Engineer: One histidine on the target is touched by both chains of this antibody Fv. The target is ribonuclease P protein component 4 from Nitrososphaerota, possibly just one domain of it.

Target sequence: MKPGAKIVAMERMQILIESAVRNAKSNPILAERHAALARRISSRHKIRMPYHLRMVFCKKCKLFIAPGVNSRFRLGGTPKSVKITCNLCGHTYRKML

Starting Fv: VH: QVQLQESGPGLVKPSETLSLTCTVSGFDVEYNFWHWVRQAPGKGLEWLGVILLGDITLYNTPFTSRLTISVDTSKNQFSLKLSSVTAADTAVYYCARQLAYTFDHWGQGTLVTVSS VL: EIVLTQSPDFQSVTPKEKVTITCRASQSVGGYLHWYQQKPDQSPKLLIKHASVLESGIPSRFSGSGSGTDFTLTINSLEAEDAATYYCQQNGYLSATFGQGTKLEIK

Folding the sequences together gives this model.
Amino acid sequence: MKPGAKIVAMERMQILIESAVRNAKSNPILAERHAALARRISSRHKIRMPYHLRMVFCKKCKLFIAPGVNSRFRLGGTPKSVKITCNLCGHTYRKML
Amino acid sequence: QVQLQESGPGLVKPSETLSLTCTVSGFDVEYNFWHWVRQAPGKGLEWLGVILLGDITLYNTPFTSRLTISVDTSKNQFSLKLSSVTAADTAVYYCARQLAYTFDHWGQGTLVTVSS
Amino acid sequence: EIVLTQSPDFQSVTPKEKVTITCRASQSVGGYLHWYQQKPDQSPKLLIKHASVLESGIPSRFSGSGSGTDFTLTINSLEAEDAATYYCQQNGYLSATFGQGTKLEIK
């Protein structure tokens, strides 16, 4: 894969994730489609999705989880982390910041 | 068209709190990745911190006890508060948007001078 | 923890010359190294992303190369408007680090 294709793919993934989160409440079908497309870009180009974008997919069930819609994000104490509860499968976990 | 604009007092007294706001147009502040970067006169760029998804923050280590970054979704703004300032905090302060791993949009910068 | 060291700190250059600026990372950053141009009294401007990809609207005389720890920004035929300070940048998880800058002036 050309070097330029990697950064463009990452840019596209972010745009799709932003759209998915924006639409998660009002248009959940579009949100799921955009989140799925972001994951397809990652797998098709064999590029790990940037850390800050992976947060919107449940670590356990792998489904799209928008903050405040089908998941809860809470800032942790020490060390700095975010606690994520997936409302789809019930799993709670931390992402280190 | 995306635009970022820093605003706030240009002069802050030592020991007080520096407070700046970045007004965003063209994007929803709540659904993006926002950074503060500063530049002391004649010096290089120094990353201060990030806020993403409305309330997840990470601060550069020297600033963790003094820095607060927050979002006001009703005004489409994000803000910087830096407490207990000294002359070493005199700098031009920039807000910036992250796309992938880059800062593709920057505000014009605002000079904040810490002086008695 | 990751330190980016640029070389040189300052260079006085003649128009039309080829200019090379280097950035060395204290640890491998793979290809996640980006370049910015900052003219006096202006905000930084993204030039090159992911080591070698020109940002839209950037003249083709700019190029970047490298991976791992050693990176190079090249200006193939310097123009007067290229007098500026150049910074390299890398991202950690959510954090960012900048090099100390390289100032180019026209002779």

Analyst: That is target His52, with numbering sequential along each chain rather than by an antibody scheme. Every structure and binding outcome here is a model's prediction, not a measurement.

Engineer: What does heavy Leu99→Val do in CDR-H3?

Analyst: It comes out far behind the start, our baseline, in the prediction. Leucine lies against Glu11 and Gln14 on a target helix, while the valine mutant has no reliable pose. The shorter, beta-branched side chain may fail to reach that surface.

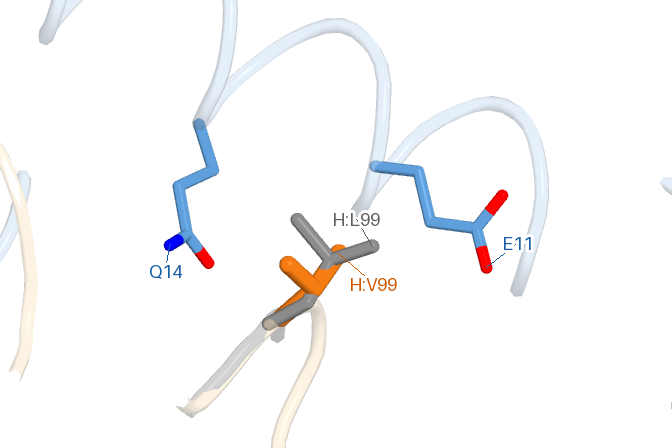
Heavy Leu99→Val, with the old side chain gray, the new one orange, and target Glu11 and Gln14 blue. Each close-up shows one of several predicted models, with close polar atoms joined by dashes; a bond that most other predictions lack is treated as absent in the text.

Engineer: And heavy Arg97→Lys, in the same loop?

Analyst: The calculation disfavors it. Arginine only grazes target Gln14 and Glu18, yet with lysine the complex becomes uncertain. The charge is unchanged, so arginine's reach or shape may matter, but such faint contacts do not settle it.

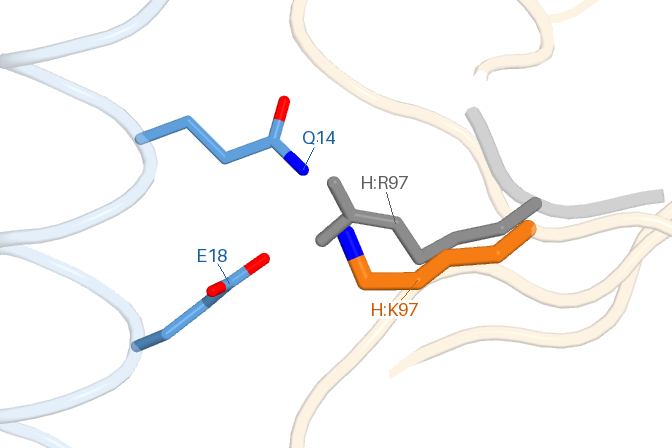
Heavy Arg97→Lys beside target Gln14 and Glu18.

Engineer: How does light Ser52→Val fare in CDR-L2?

Analyst: It is predicted to be deleterious. Serine just brushes target Pro3, and the mutant cannot be placed with confidence. That marginal contact does not explain the loss.

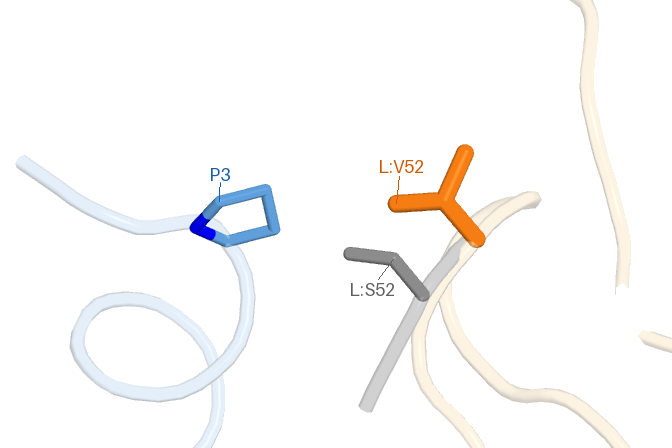
Light Ser52→Val near target Pro3.

Engineer: What about heavy Asn32→His in CDR-H1?

Analyst: This mutant is expected to be a much weaker binder. Asparagine hardly meets target Glu18, and histidine leaves no dependable pose. A ring may fit poorly where the small amide sits, though that is conjecture.

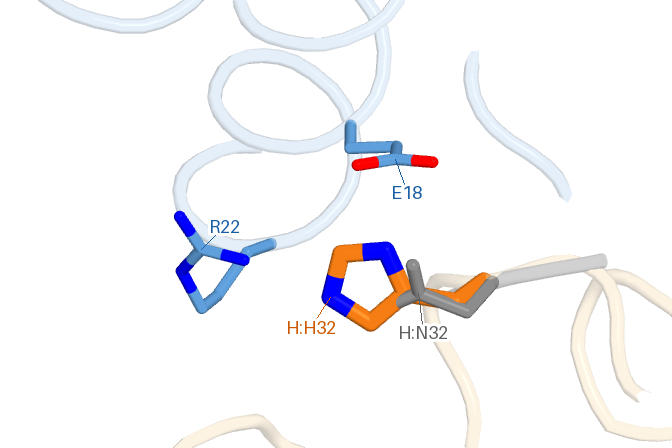
Heavy Asn32→His with target Glu18 and Arg22.

Engineer: And next door, heavy Phe33→Thr?

Analyst: It comes out ahead in the prediction and becomes the baseline. Phenylalanine rests against target Gln14, His52 and Leu53, whereas threonine keeps only His52. Elsewhere, heavy Leu53 now meets target Val56, heavy Leu58 reaches target Lys80, and heavy Gln98 touches target His52, although heavy Ala100 leaves target Glu11. Removing the bulky ring may let the neighboring loops settle closer.

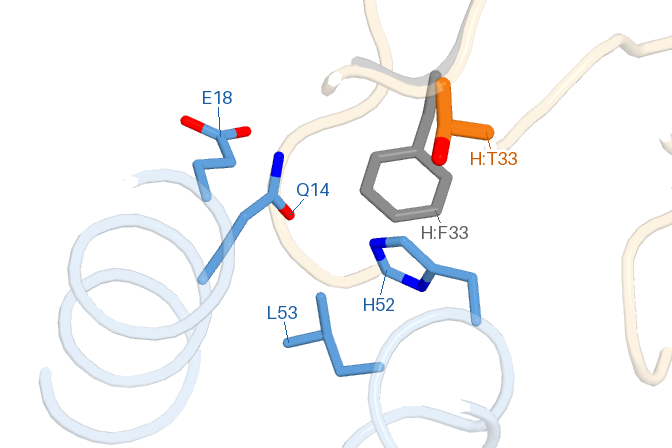
Heavy Phe33→Thr among target Gln14, Glu18, His52 and Leu53.

Engineer: What happens with heavy Leu52→Trp in CDR-H2?

Analyst: It is predicted to be neutral, so leucine stays. Both side chains contact target His52 and Met55. Gains elsewhere, including a hydrogen bond from heavy Tyr101 to the backbone of target Tyr51, seem to offset losses that include the baseline's salt bridge between heavy Arg97 and target Glu18.

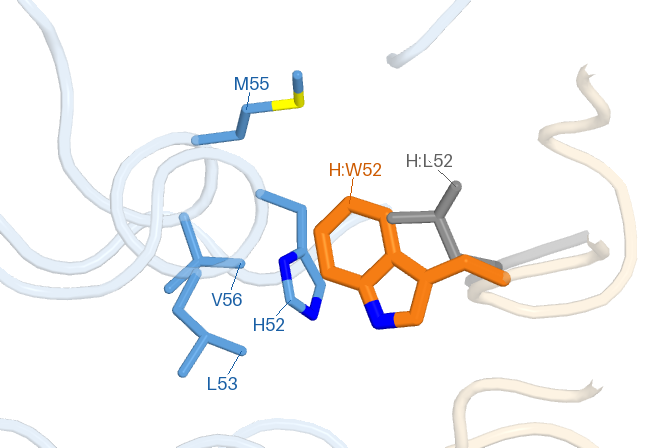
Heavy Leu52→Trp with target His52, Leu53, Met55 and Val56.

Engineer: Further along that loop, heavy Leu58→Ala?

Analyst: The calculation strongly disfavors it. Leucine spans target Lys80 and Leu97, both in loops, and with alanine no convincing complex emerges. A methyl group is probably too short to cover that leucine and the lysine's hydrocarbon stem.

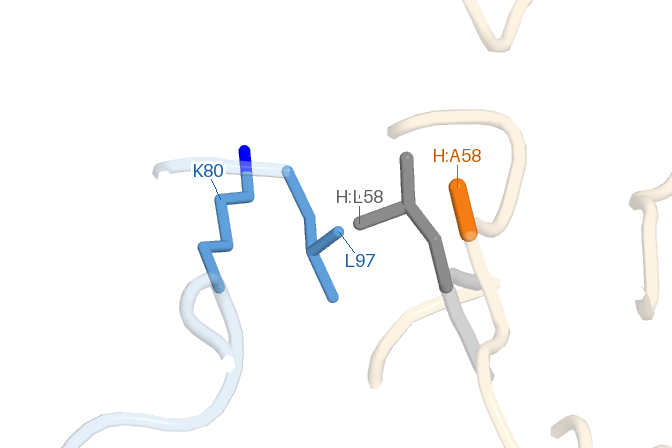
Heavy Leu58→Ala beside target Lys80 and Leu97.

Engineer: What does light Leu94→Glu do in CDR-L3?

Analyst: It falls far behind in the prediction. Leucine nestles among target Tyr51, His52, Met55 and Leu97, while the glutamate mutant has no trustworthy placement. Burying a charge in this largely nonpolar patch is likely to be costly.

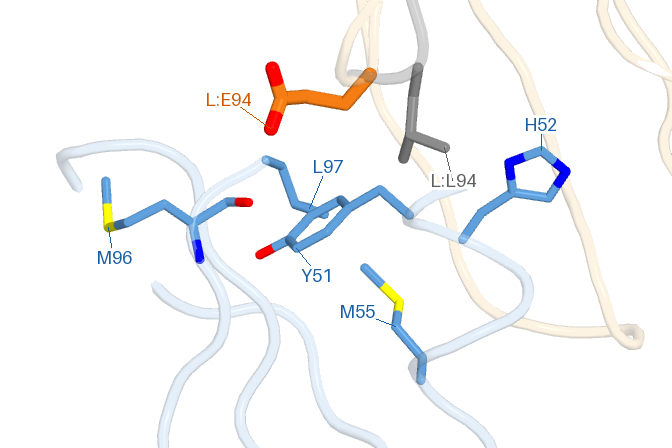
Light Leu94→Glu among target Tyr51, His52, Met55, Met96 and Leu97.

Engineer: Suppose heavy Asp28→Gly and heavy Tyr31→Gln come together in CDR-H1?

Analyst: A much weaker binder is expected. In the baseline, the aspartate forms a salt bridge with target Arg22, and the tyrosine leans on target Val21 and Arg22. The mutant's pose is uncertain. Losing the charge, the ring or both could be responsible.

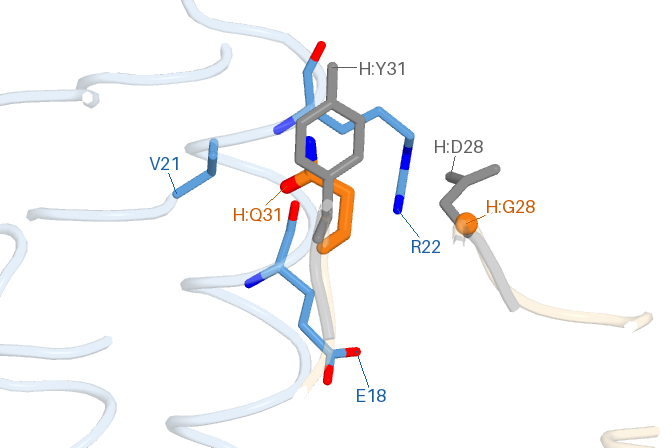
Heavy Tyr31→Gln and Asp28→Gly laid onto the baseline pose, with target Glu18, Val21 and Arg22.

Engineer: And heavy Tyr31→Asp with light Tyr93→Ala in CDR-L3?

Analyst: The pair is predicted to be highly deleterious. It takes one ring away from target Val21 and Arg22 and another from target Tyr51 and Leu97, leaving no reliable binding mode. Lost packing is a plausible cause, but neither replacement can be blamed alone.

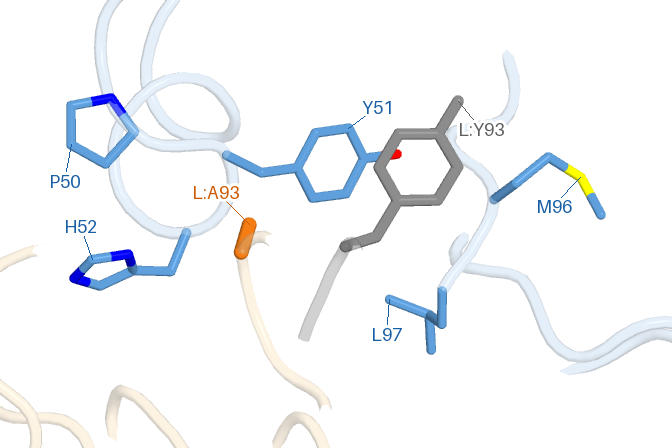
Light Tyr93→Ala laid onto the baseline pose, with target Pro50, Tyr51, His52, Met96 and Leu97.

Engineer: How about light Val53→Tyr in CDR-L2?

Analyst: It comes out about level in the prediction and is not kept. Valine touches target Pro3, Gly4 and Ile7, and tyrosine retains Gly4 and Ile7. The larger side chain apparently finds nothing extra at this end of the helix.

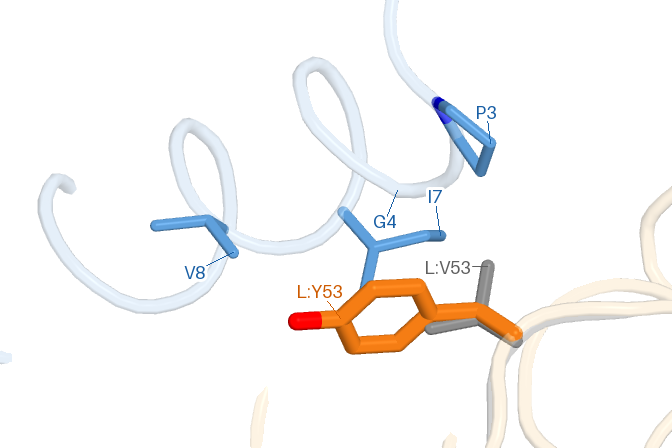
Light Val53→Tyr near target Pro3, Gly4, Ile7 and Val8.

Engineer: What is the result for light Leu94→Gly?

Analyst: It is heavily disfavored by the calculation. Glycine has no side chain to offer target Tyr51, His52, Met55 and Leu97, and the complex is poorly defined. Together with the glutamate result, this suggests that the patch needs hydrophobic filling, though added loop flexibility could contribute.

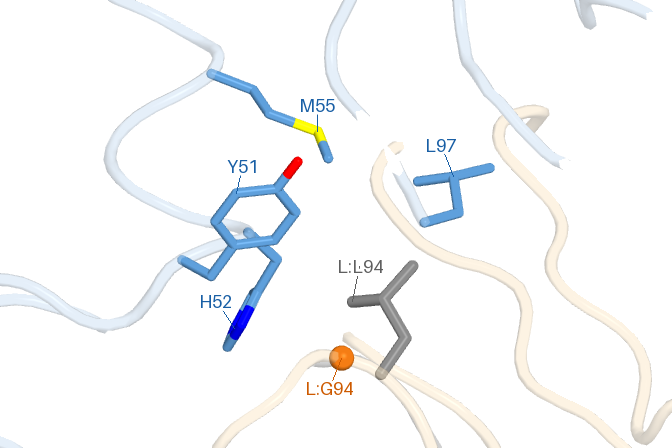
Light Leu94→Gly with target Tyr51, His52, Met55 and Leu97.

Engineer: And heavy Ile56→Ala in CDR-H2, combined with light Tyr93→Thr?

Analyst: That mutant is expected to be a far weaker binder. Isoleucine sits against target Phe73, Val82 and Leu97, and tyrosine against target Tyr51 and Leu97. With both shortened, no credible pose remains. Thinner hydrophobic cover may be why, but the two effects cannot be separated.

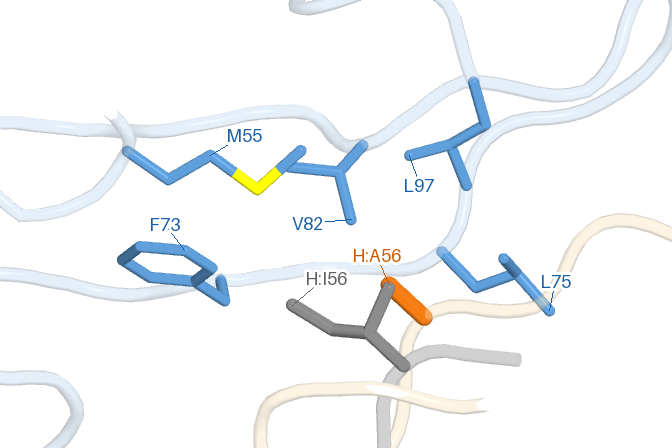
Heavy Ile56→Ala among target Met55, Phe73, Leu75, Val82 and Leu97.

Engineer: What about light Tyr93→Arg alone?

Analyst: The calculation favors it, making it the new baseline. Arginine keeps the contact with target Tyr51, trades target Leu97 for Met96, and donates a hydrogen bond to that methionine's backbone. Its long stem probably preserves packing while its polar tip reaches the strand.

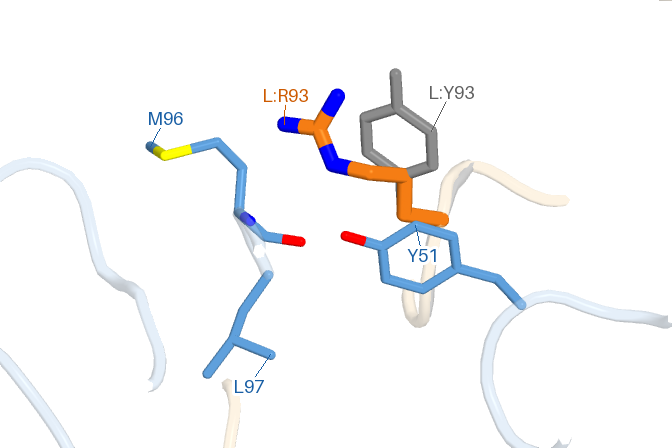
Light Tyr93→Arg beside target Tyr51, Met96 and Leu97.

Engineer: How does heavy Thr33→His compare?

Analyst: It lands far behind in the prediction. Threonine touches target His52, whereas the histidine mutant cannot be positioned reliably. Since phenylalanine also ranks below threonine, rings seem to suit this spot poorly, and histidine's polarity may add a cost.

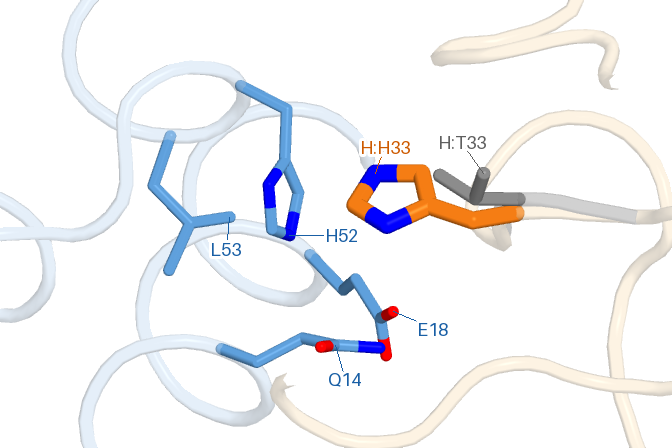
Heavy Thr33→His with target Gln14, Glu18, His52 and Leu53.

Engineer: And heavy Thr33→Val together with heavy Ile56→Leu?

Analyst: The combination is predicted to be deleterious. Valine only skims target Gln14, Glu18 and His52, where threonine rests against His52. The leucine meets target Met55, Leu75 and Val82 instead of Phe73 and Leu97. Despite gains elsewhere, heavy Arg97 loses its salt bridge to target Glu18, and heavy Gln98 its hydrogen bond and packing with target His52. Those losses may explain the result, but either replacement could cause them.

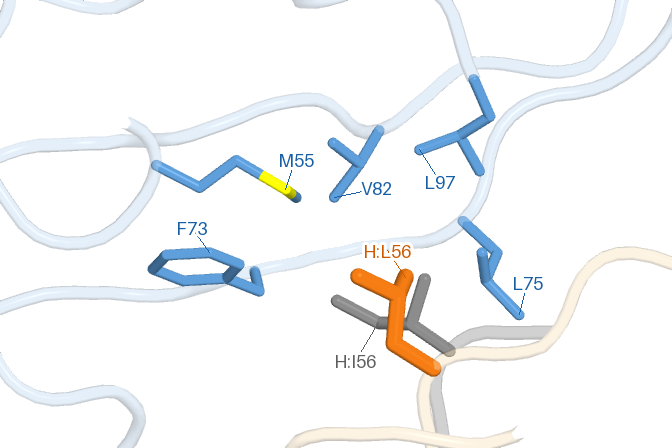
Heavy Ile56→Leu among target Met55, Phe73, Leu75, Val82 and Leu97.

Engineer: What comes of heavy Thr102→Tyr in CDR-H3 with light Gly31→Asp in CDR-L1?

Analyst: Together they are predicted to be beneficial, and both join the baseline. Neither original residue has a steady target contact. The tyrosine now lies against target Glu11 and hydrogen-bonds to it, while the aspartate forms a salt bridge with target Lys6. These additions appear to outweigh some lost packing at target Met10 and Gly4, though neither replacement can take the credit alone.

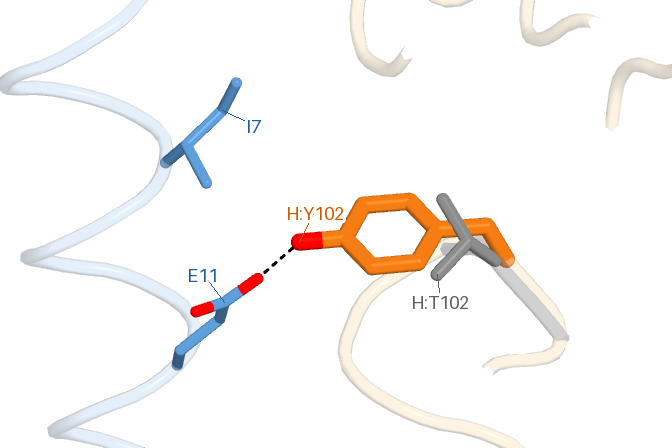
Heavy Thr102→Tyr near target Ile7 and Glu11.

Engineer: And heavy Leu99→Tyr?

Analyst: It is expected to be a weaker binder, so leucine remains. Tyrosine keeps target Glu11 and Gln14 and adds Ile15. However, heavy Thr33 parts from target His52, and heavy Gln98 loses its backbone hydrogen bond to target Gln14. The ring may displace its neighbors. With valine also behind, leucine seems the best fit of the three.

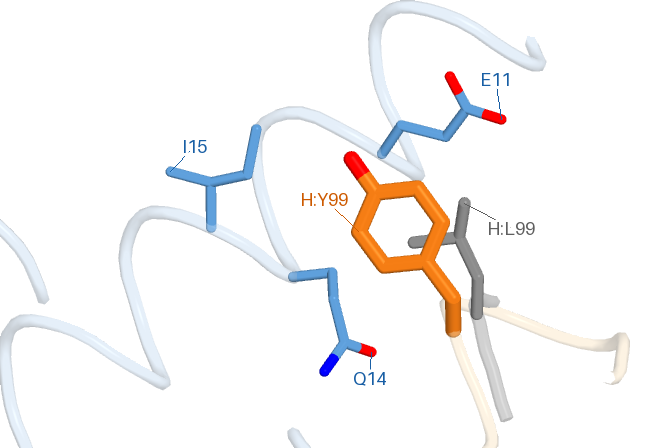
Heavy Leu99→Tyr beside target Glu11, Gln14 and Ile15.

Engineer: Which design ranks best overall?

Analyst: The one carrying heavy Phe33→Thr and Thr102→Tyr with light Gly31→Asp and Tyr93→Arg. It comes out far ahead of the start in the prediction, with a confidently modelled interface.

Its sequence: VH: QVQLQESGPGLVKPSETLSLTCTVSGFDVEYNTWHWVRQAPGKGLEWLGVILLGDITLYNTPFTSRLTISVDTSKNQFSLKLSSVTAADTAVYYCARQLAYYFDHWGQGTLVTVSS VL: EIVLTQSPDFQSVTPKEKVTITCRASQSVGDYLHWYQQKPDQSPKLLIKHASVLESGIPSRFSGSGSGTDFTLTINSLEAEDAATYYCQQNGRLSATFGQGTKLEIK

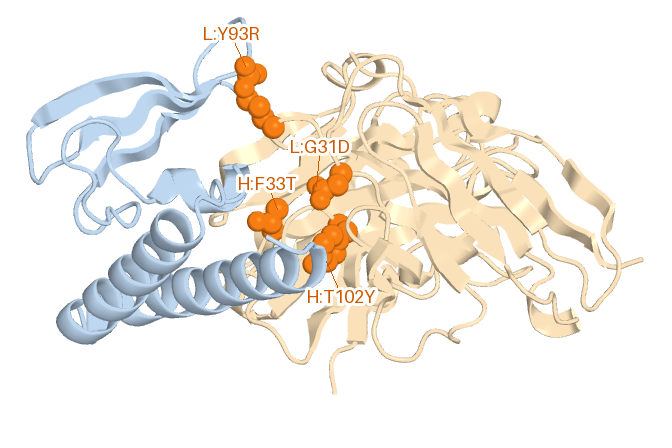
The whole final complex, with the target pale blue, the binder pale orange, and side chains that differ from the start as orange spheres.

Engineer: So what does this target want from a binder?

Analyst: The predictions favor substantial hydrophobic side chains around target Tyr51, His52 and Leu97. Light Leu94 and heavy Leu58 have the clearest support, with heavy Ile56 alongside them. Arginine is preferred to tyrosine at light 93, where it touches target Tyr51, Met96 and Leu97 in the final model, although its backbone hydrogen bond does not persist. Beside target His52, a small threonine is favored at heavy 33.

Along the target's first helix, the calculation favors leucine at heavy 99, with the backbones of heavy Gln98 and Ala100 hydrogen-bonding to target Gln14. The helix's charged residues have polar partners in the best design: light Asp31 for Lys6, heavy Tyr102 and light Lys49 for Glu11, heavy Asn32 for Glu18, and heavy Asp28 for Arg22, which heavy Tyr31 also covers.

The predictions argue against shrinking the interface leucines, putting an acid at light 94, or placing rings at heavy 32, 33 or 99. They also favor keeping heavy Arg97 and light Ser52, since even residues with faint contacts can be costly to replace.